User: How does a binder grip a surface where positive and negative charges sit among exposed backbone groups and hydrophobic side chains? That is the problem at this site of strands and loops on a Comamonadaceae integrating conjugative element protein of the PFL_4709 family.

Target: MNSFHRRALVSFALLPALIVARQVRAQAAAPILLFKVVSPRDDVVVGIEAAQLGAGATPPVQRLAAMLADKGQLTLWQYASQHGEGGALVQAPLRQVVVFRNELLRIEPYTTPLAIKAPGAAK

Starting nanobody: EVQLVESGGGLVKPGGSLRLSCAASGFTFSSYMMAWFRQAPGKEREFVSKINRDGSTDYADSVKGRFTISRDNAKNSLYLQMNSLRAEDTAVYYCARGLRGEDGNYDIWGQGTLVTVSS

In silico complex, binder last:
Amino acid sequence: MNSFHRRALVSFALLPALIVARQVRAQAAAPILLFKVVSPRDDVVVGIEAAQLGAGATPPVQRLAAMLADKGQLTLWQYASQHGEGGALVQAPLRQVVVFRNELLRIEPYTTPLAIKAPGAAK
Amino acid sequence: EVQLVESGGGLVKPGGSLRLSCAASGFTFSSYMMAWFRQAPGKEREFVSKINRDGSTDYADSVKGRFTISRDNAKNSLYLQMNSLRAEDTAVYYCARGLRGEDGNYDIWGQGTLVTVSS
């Protein structure tokens, strides 16, 4: 239950994403939705492509929570404020993390005035 | 509702001083790192200063020695004392709350207060 701590997240899902990501280079502007995962000690911002949440009238945060409840765990990109090109502050992917379903966690919407960068735009 | 509300902006001559305030509500202020950012017309938002929960501080190089960040946890307030102001300090100044447990992420932003440094 308290395996969620502020660092130490193993990035094994990063390897598959990098290997499989692959052949495809920078993709066009897929919308990324951000969420805050709130634990007893830490808050972590995660992102997911809107298409992965599917469509529907329910708020995206509820759809993500339902997806986590259904699957038991999700691999998501952790996001952080980073300096981008030209020194501007942007919200960009930091590493992949696994979020486990857990009674001590809640998921909240996260909004930011910063530009949001998609995973895989490293080049 | 979680809110940050900045005040204290205005017009000031080069070499002058201003003190910005940020009133926080809806959360336990003392549990969070707080920061000031600024955005000049036509430019990207940039870091100005932060103050950690323990009171330790950090500053962008462009403001070191001229600006002082402080906090008053009893009043749920964050401050920026700006001295020796220059035209390049003209910007909208924003108060921001950092995420718990993570440096460099911010989850709540104020509406901003305009500082104009002009003769």

Advisor: It has to match those charges and make up for the hydrogen bonds that buried groups lose with water. All structures and outcomes here come from computation, not measurement. Numbering is sequential along each chain, with no antibody scheme. Each trial makes replacements in the reference, the best binder so far, and is compared with it.

User: Tell me plainly whether N105L is predicted to help or harm binding.

Advisor: N105, in the binder's CDR3 loop, rests against target A80 and hydrogen-bonds to the Y79 and S81 backbones and the S81 and Q91 side chains. The replacement is predicted to harm binding. No reliable pose emerges, probably because leucine, though similar in size, cannot make the amide's hydrogen bonds.

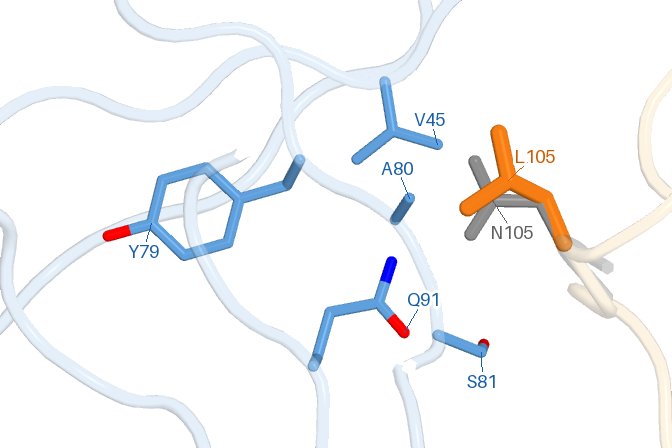
N105L, with the old side chain gray, the new one orange, and target V45, Y79, A80, S81 and Q91 blue. Here and below, any dashes link polar atoms that lie close in one sampled model; the description keeps to bonds found in a majority of the models.

User: After G101I/Y106R, is the nanobody predicted to bind more or less avidly?

Advisor: In CDR3, G101 grazes target D42, and the Y106 backbone hydrogen-bonds to target Y110. Less avidly, the prediction suggests. The new contacts are uncertain. Isoleucine may restrict a bend that glycine allows, but either replacement could be responsible.

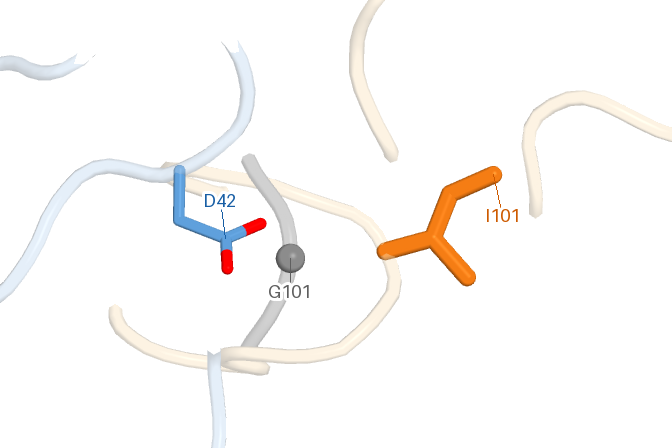
G101I beside target D42.

User: Label R100I/Y106Q as gain, loss or neutral.

Advisor: R100, also in CDR3, hydrogen-bonds to the target's S39 backbone and holds target D43 through packing, a salt bridge and backbone pairing. Binder Y106 has its backbone bond to target Y110. This is a predicted loss, with no dependable pose. Removing arginine's charge is a plausible cause, though glutamine's share is unknown.

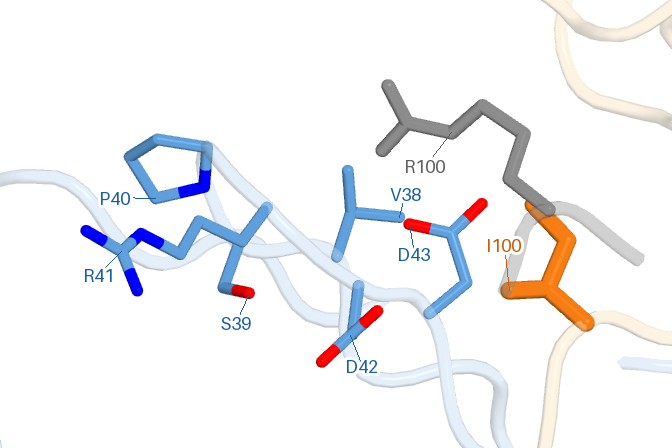
R100I near target S39, D42 and D43.

User: With N105D, would the modelled complex be more or less stable?

Advisor: Binder N105 is the amide bonded to target Y79, S81 and Q91. Less stable, as modelled, and the binder's placement is unresolved. Aspartate keeps the shape but adds a charge and lacks a side-chain hydrogen-bond donor, so shape alone seems insufficient.

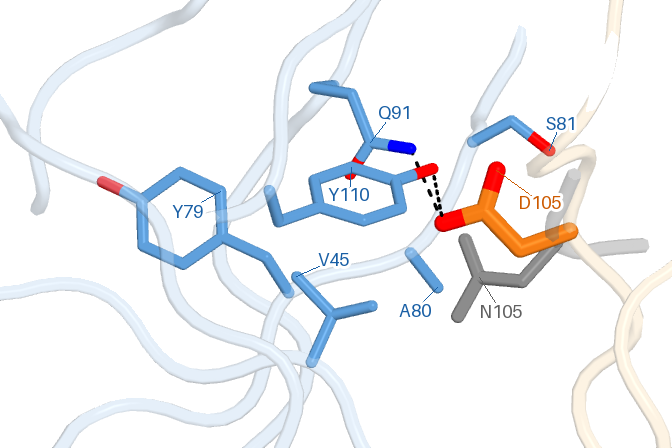
N105D among target Y79, S81, Q91 and Y110.

User: Is computed binding gained or reduced with D107F?

Advisor: D107 in CDR3 forms a salt bridge with target K36, lies against Y110 and sits near the like-charged D43. Predicted binding is reduced. There is no trustworthy pose, but losing the bridge may cost more than an aromatic ring returns.

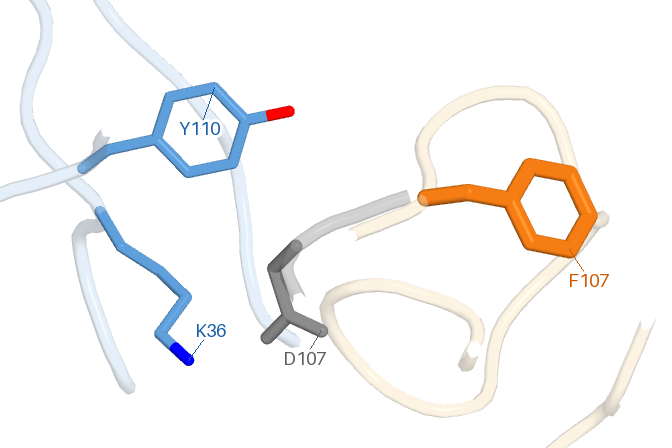
D107F with target K36 and Y110.

User: I'm considering ordering S31D/L99I. Is it expected to bind better or worse than the reference?

Advisor: S31 in CDR1 has no lasting target contact, while L99 in CDR3 leans on target K36 and D43. Better, by prediction, so both replacements enter the reference. Binder D31 likewise has no steady partner, I99 keeps only the packing on target D43, and binder N105 loses its bond to the target's S81 side chain. These contacts don't explain the gain, and neither replacement can be credited alone.

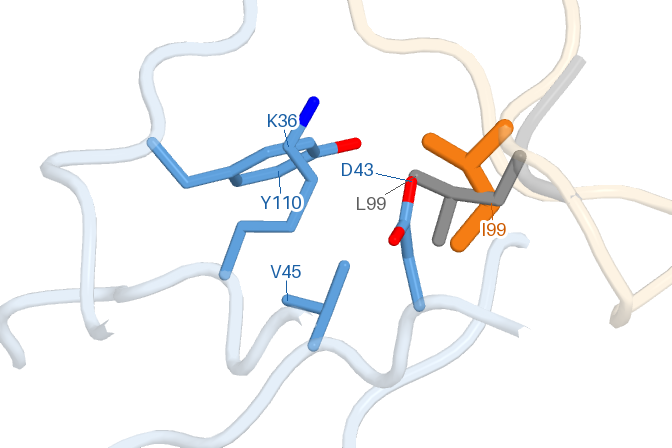
L99I near target K36, D43, V45 and Y110.

User: Does I99L/E102D help or harm?

Advisor: Binder I99 touches target D43, and E102 in CDR3 hydrogen-bonds to target Q78. The pair harms computed binding and leaves the pose in doubt. A shorter acid may not reach its partner, although restoring leucine could also matter.

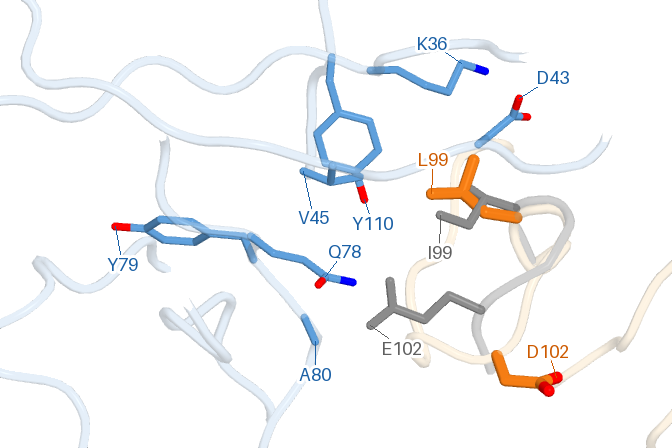
I99L/E102D with target K36, D43 and Q78.

User: Is the I99L/N105Q variant expected to bind more or less avidly?

Advisor: Binder I99 touches target D43, while binder N105 now nestles against target V45 and A80 and bonds to Q91 and the Y79 and S81 backbones. Far less avidly, in the prediction. No clear contacts emerge. Glutamine's extra carbon may push the amide past its partners, but its effect isn't isolated.

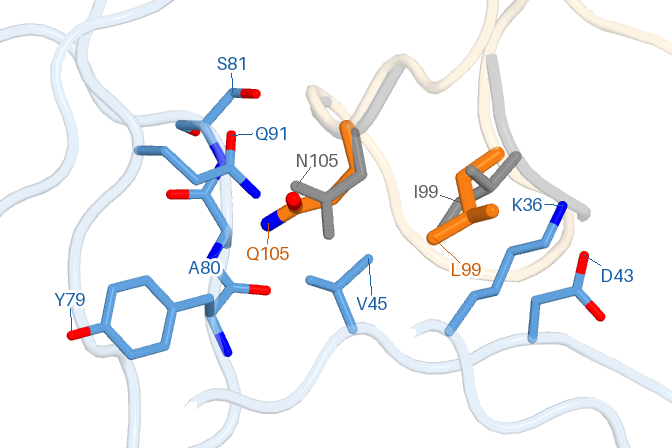
I99L/N105Q with target D43, Y79, S81 and Q91.

User: Is R100T a gain, a loss or neutral?

Advisor: Binder R100 lies against target D42 and D43, keeping its salt bridge to D43 and its bonds to the S39 and D43 backbones. A large predicted loss, with no settled pose. Threonine can still offer backbone bonds, so arginine's reach and charge are probably what is missed, as may also be true with isoleucine.

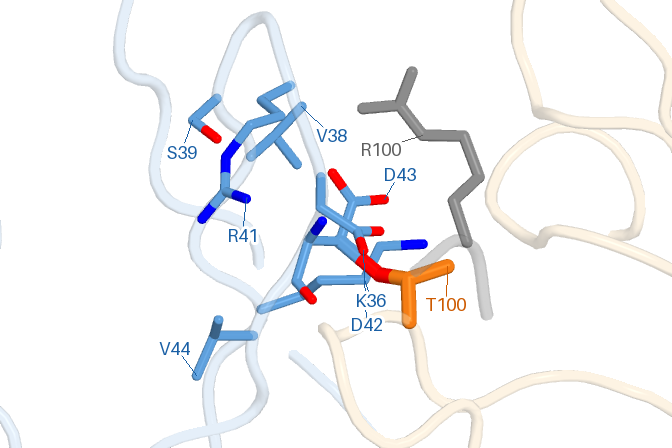
R100T near target S39, D42 and D43.

User: Would N52D/D103G make the predicted complex more or less stable?

Advisor: Neither N52 in CDR2 nor D103 in CDR3 touches the target consistently. More stable, as computed, and both replacements carry forward. Binder G103 makes a backbone-to-backbone hydrogen bond with target S81, while the binder's framework E44 loses contact with target A88. Glycine's flexibility may let the loop meet that strand, though binder D52 could contribute indirectly.

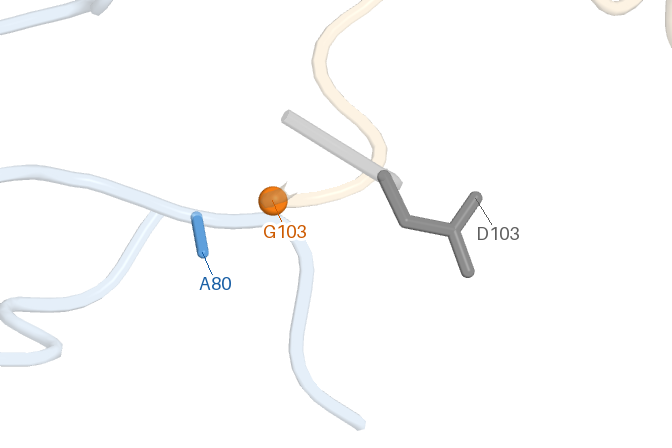
D103G beside target A80.

User: With D107W, is modelled binding gained or reduced?

Advisor: Binder D107 still pairs with target K36, close to the negative D43. Binding is predicted to fall sharply, and the new contacts cannot be assigned. Like phenylalanine, tryptophan removes the charge and adds bulk, either of which may be costly.

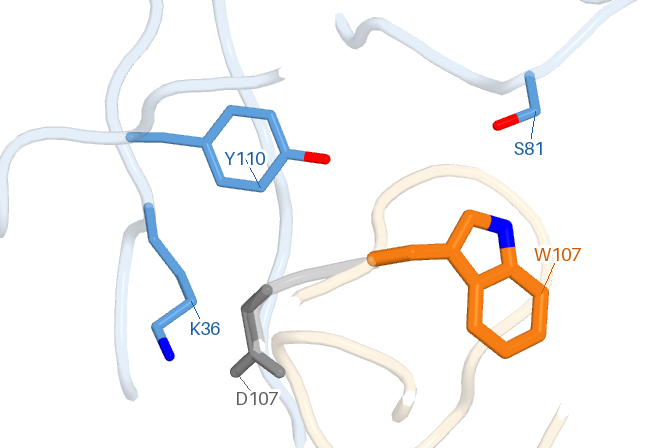
D107W with target K36, S81 and Y110.

User: If I order Y106N, should I expect better or worse binding than the reference?

Advisor: Binder Y106 bonds to target Y110 through its backbone. Far better binding is predicted, and this becomes the reference. N106 keeps that bond, and binder R100 gains a backbone hydrogen bond to target D43. The new side chain shows no contact of its own, so perhaps a small polar residue helps the loop settle.

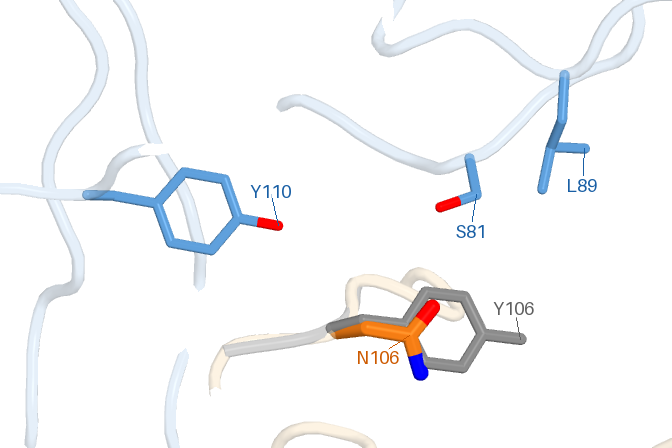
Y106N with target S81, L89 and Y110.

User: Plainly, does E102L/D107E help or harm?

Advisor: Binder E102 now forms a salt bridge with target R95, and binder D107 bridges to target K36 and touches Y110. The pair greatly harms predicted binding, leaving no convincing pose. Leucine cannot keep the first bridge, and a longer acid may misalign the second, but their effects can't be separated.

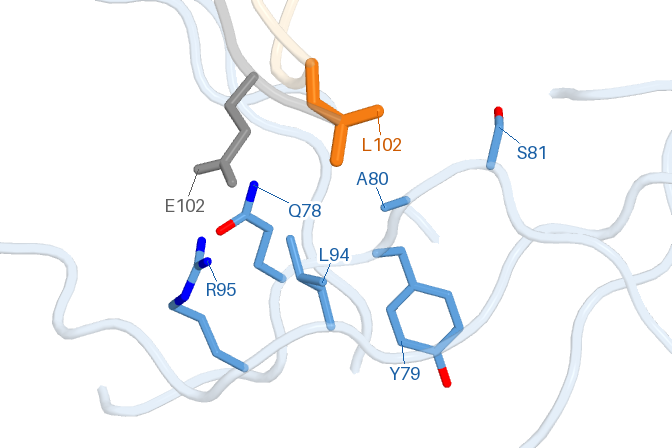
E102L near target Q78, L94 and R95.

User: After R97I/G103S, is predicted binding more or less avid?

Advisor: R97 in CDR3 sits near the like-charged target K36, and binder G103 pairs with the target's S81 backbone. Much less avid, as modelled, with the pose undetermined. Any relief of repulsion appears outweighed: serine may resist a conformation that glycine permits, or arginine may support the loop.

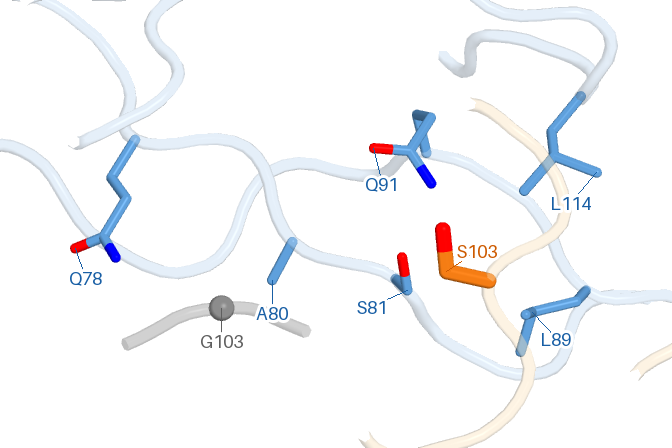
G103S near target A80, S81 and Q91.

User: How would you label E102D/N106I: gain, loss or neutral?

Advisor: Binder E102 pairs with target R95, and the binder's N106 backbone bonds to target Y110. A large loss in computed binding. Without a reliable pose, I can only infer that aspartate falls short, that branched isoleucine disturbs the loop, or both.

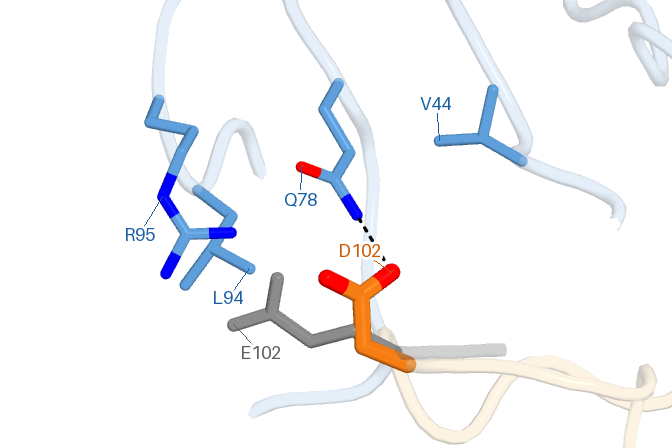
E102D with target V44, Q78, L94 and R95.

User: Which design comes out best overall?

Advisor: The one carrying S31D/N52D/L99I/D103G/Y106N. It is predicted to bind far better than the start, and its interface is modelled with confidence.

Its sequence: EVQLVESGGGLVKPGGSLRLSCAASGFTFSDYMMAWFRQAPGKEREFVSKIDRDGSTDYADSVKGRFTISRDNAKNSLYLQMNSLRAEDTAVYYCARGIRGEGGNNDIWGQGTLVTVSS

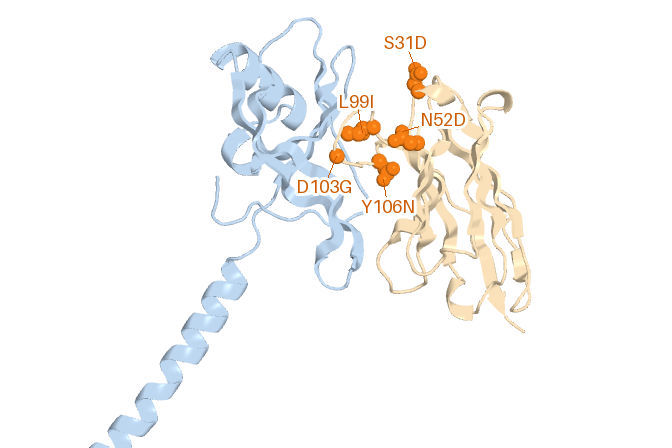
The whole final complex, with the target pale blue, the binder pale orange and the side chains that differ from the start as orange spheres.

User: What does this target want from a binder?

Advisor: The predictions favor a CDR3 with well-placed charges: R100 for target D43, E102 for target R95 and D107 for target K36. Support for E102 is less direct, since it changes only in pairs. They also favor a short, neutral amide at binder position 105, bonding to target Q91 and the Y79 backbone and lying against V45 and Y110.

The loop's backbone carries part of the interface too. Binder G103 and G104 bond to target S81, and binder N106, clearly preferred over tyrosine, bonds to target Y110. Binder I99 rests on target D43, though it, G103, D31 and D52 are favored only as members of pairs. In the binder's framework, F37 and F47 cover target L89, and R45 and W109 meet target P113, contacts that no replacement tests.

The predictions argue against aromatics at binder position 107, leucine or aspartate at 105, and short, uncharged side chains at 100. More tentatively, they discourage changing the length of E102, N105 or D107, or replacing R97, G101 or G103.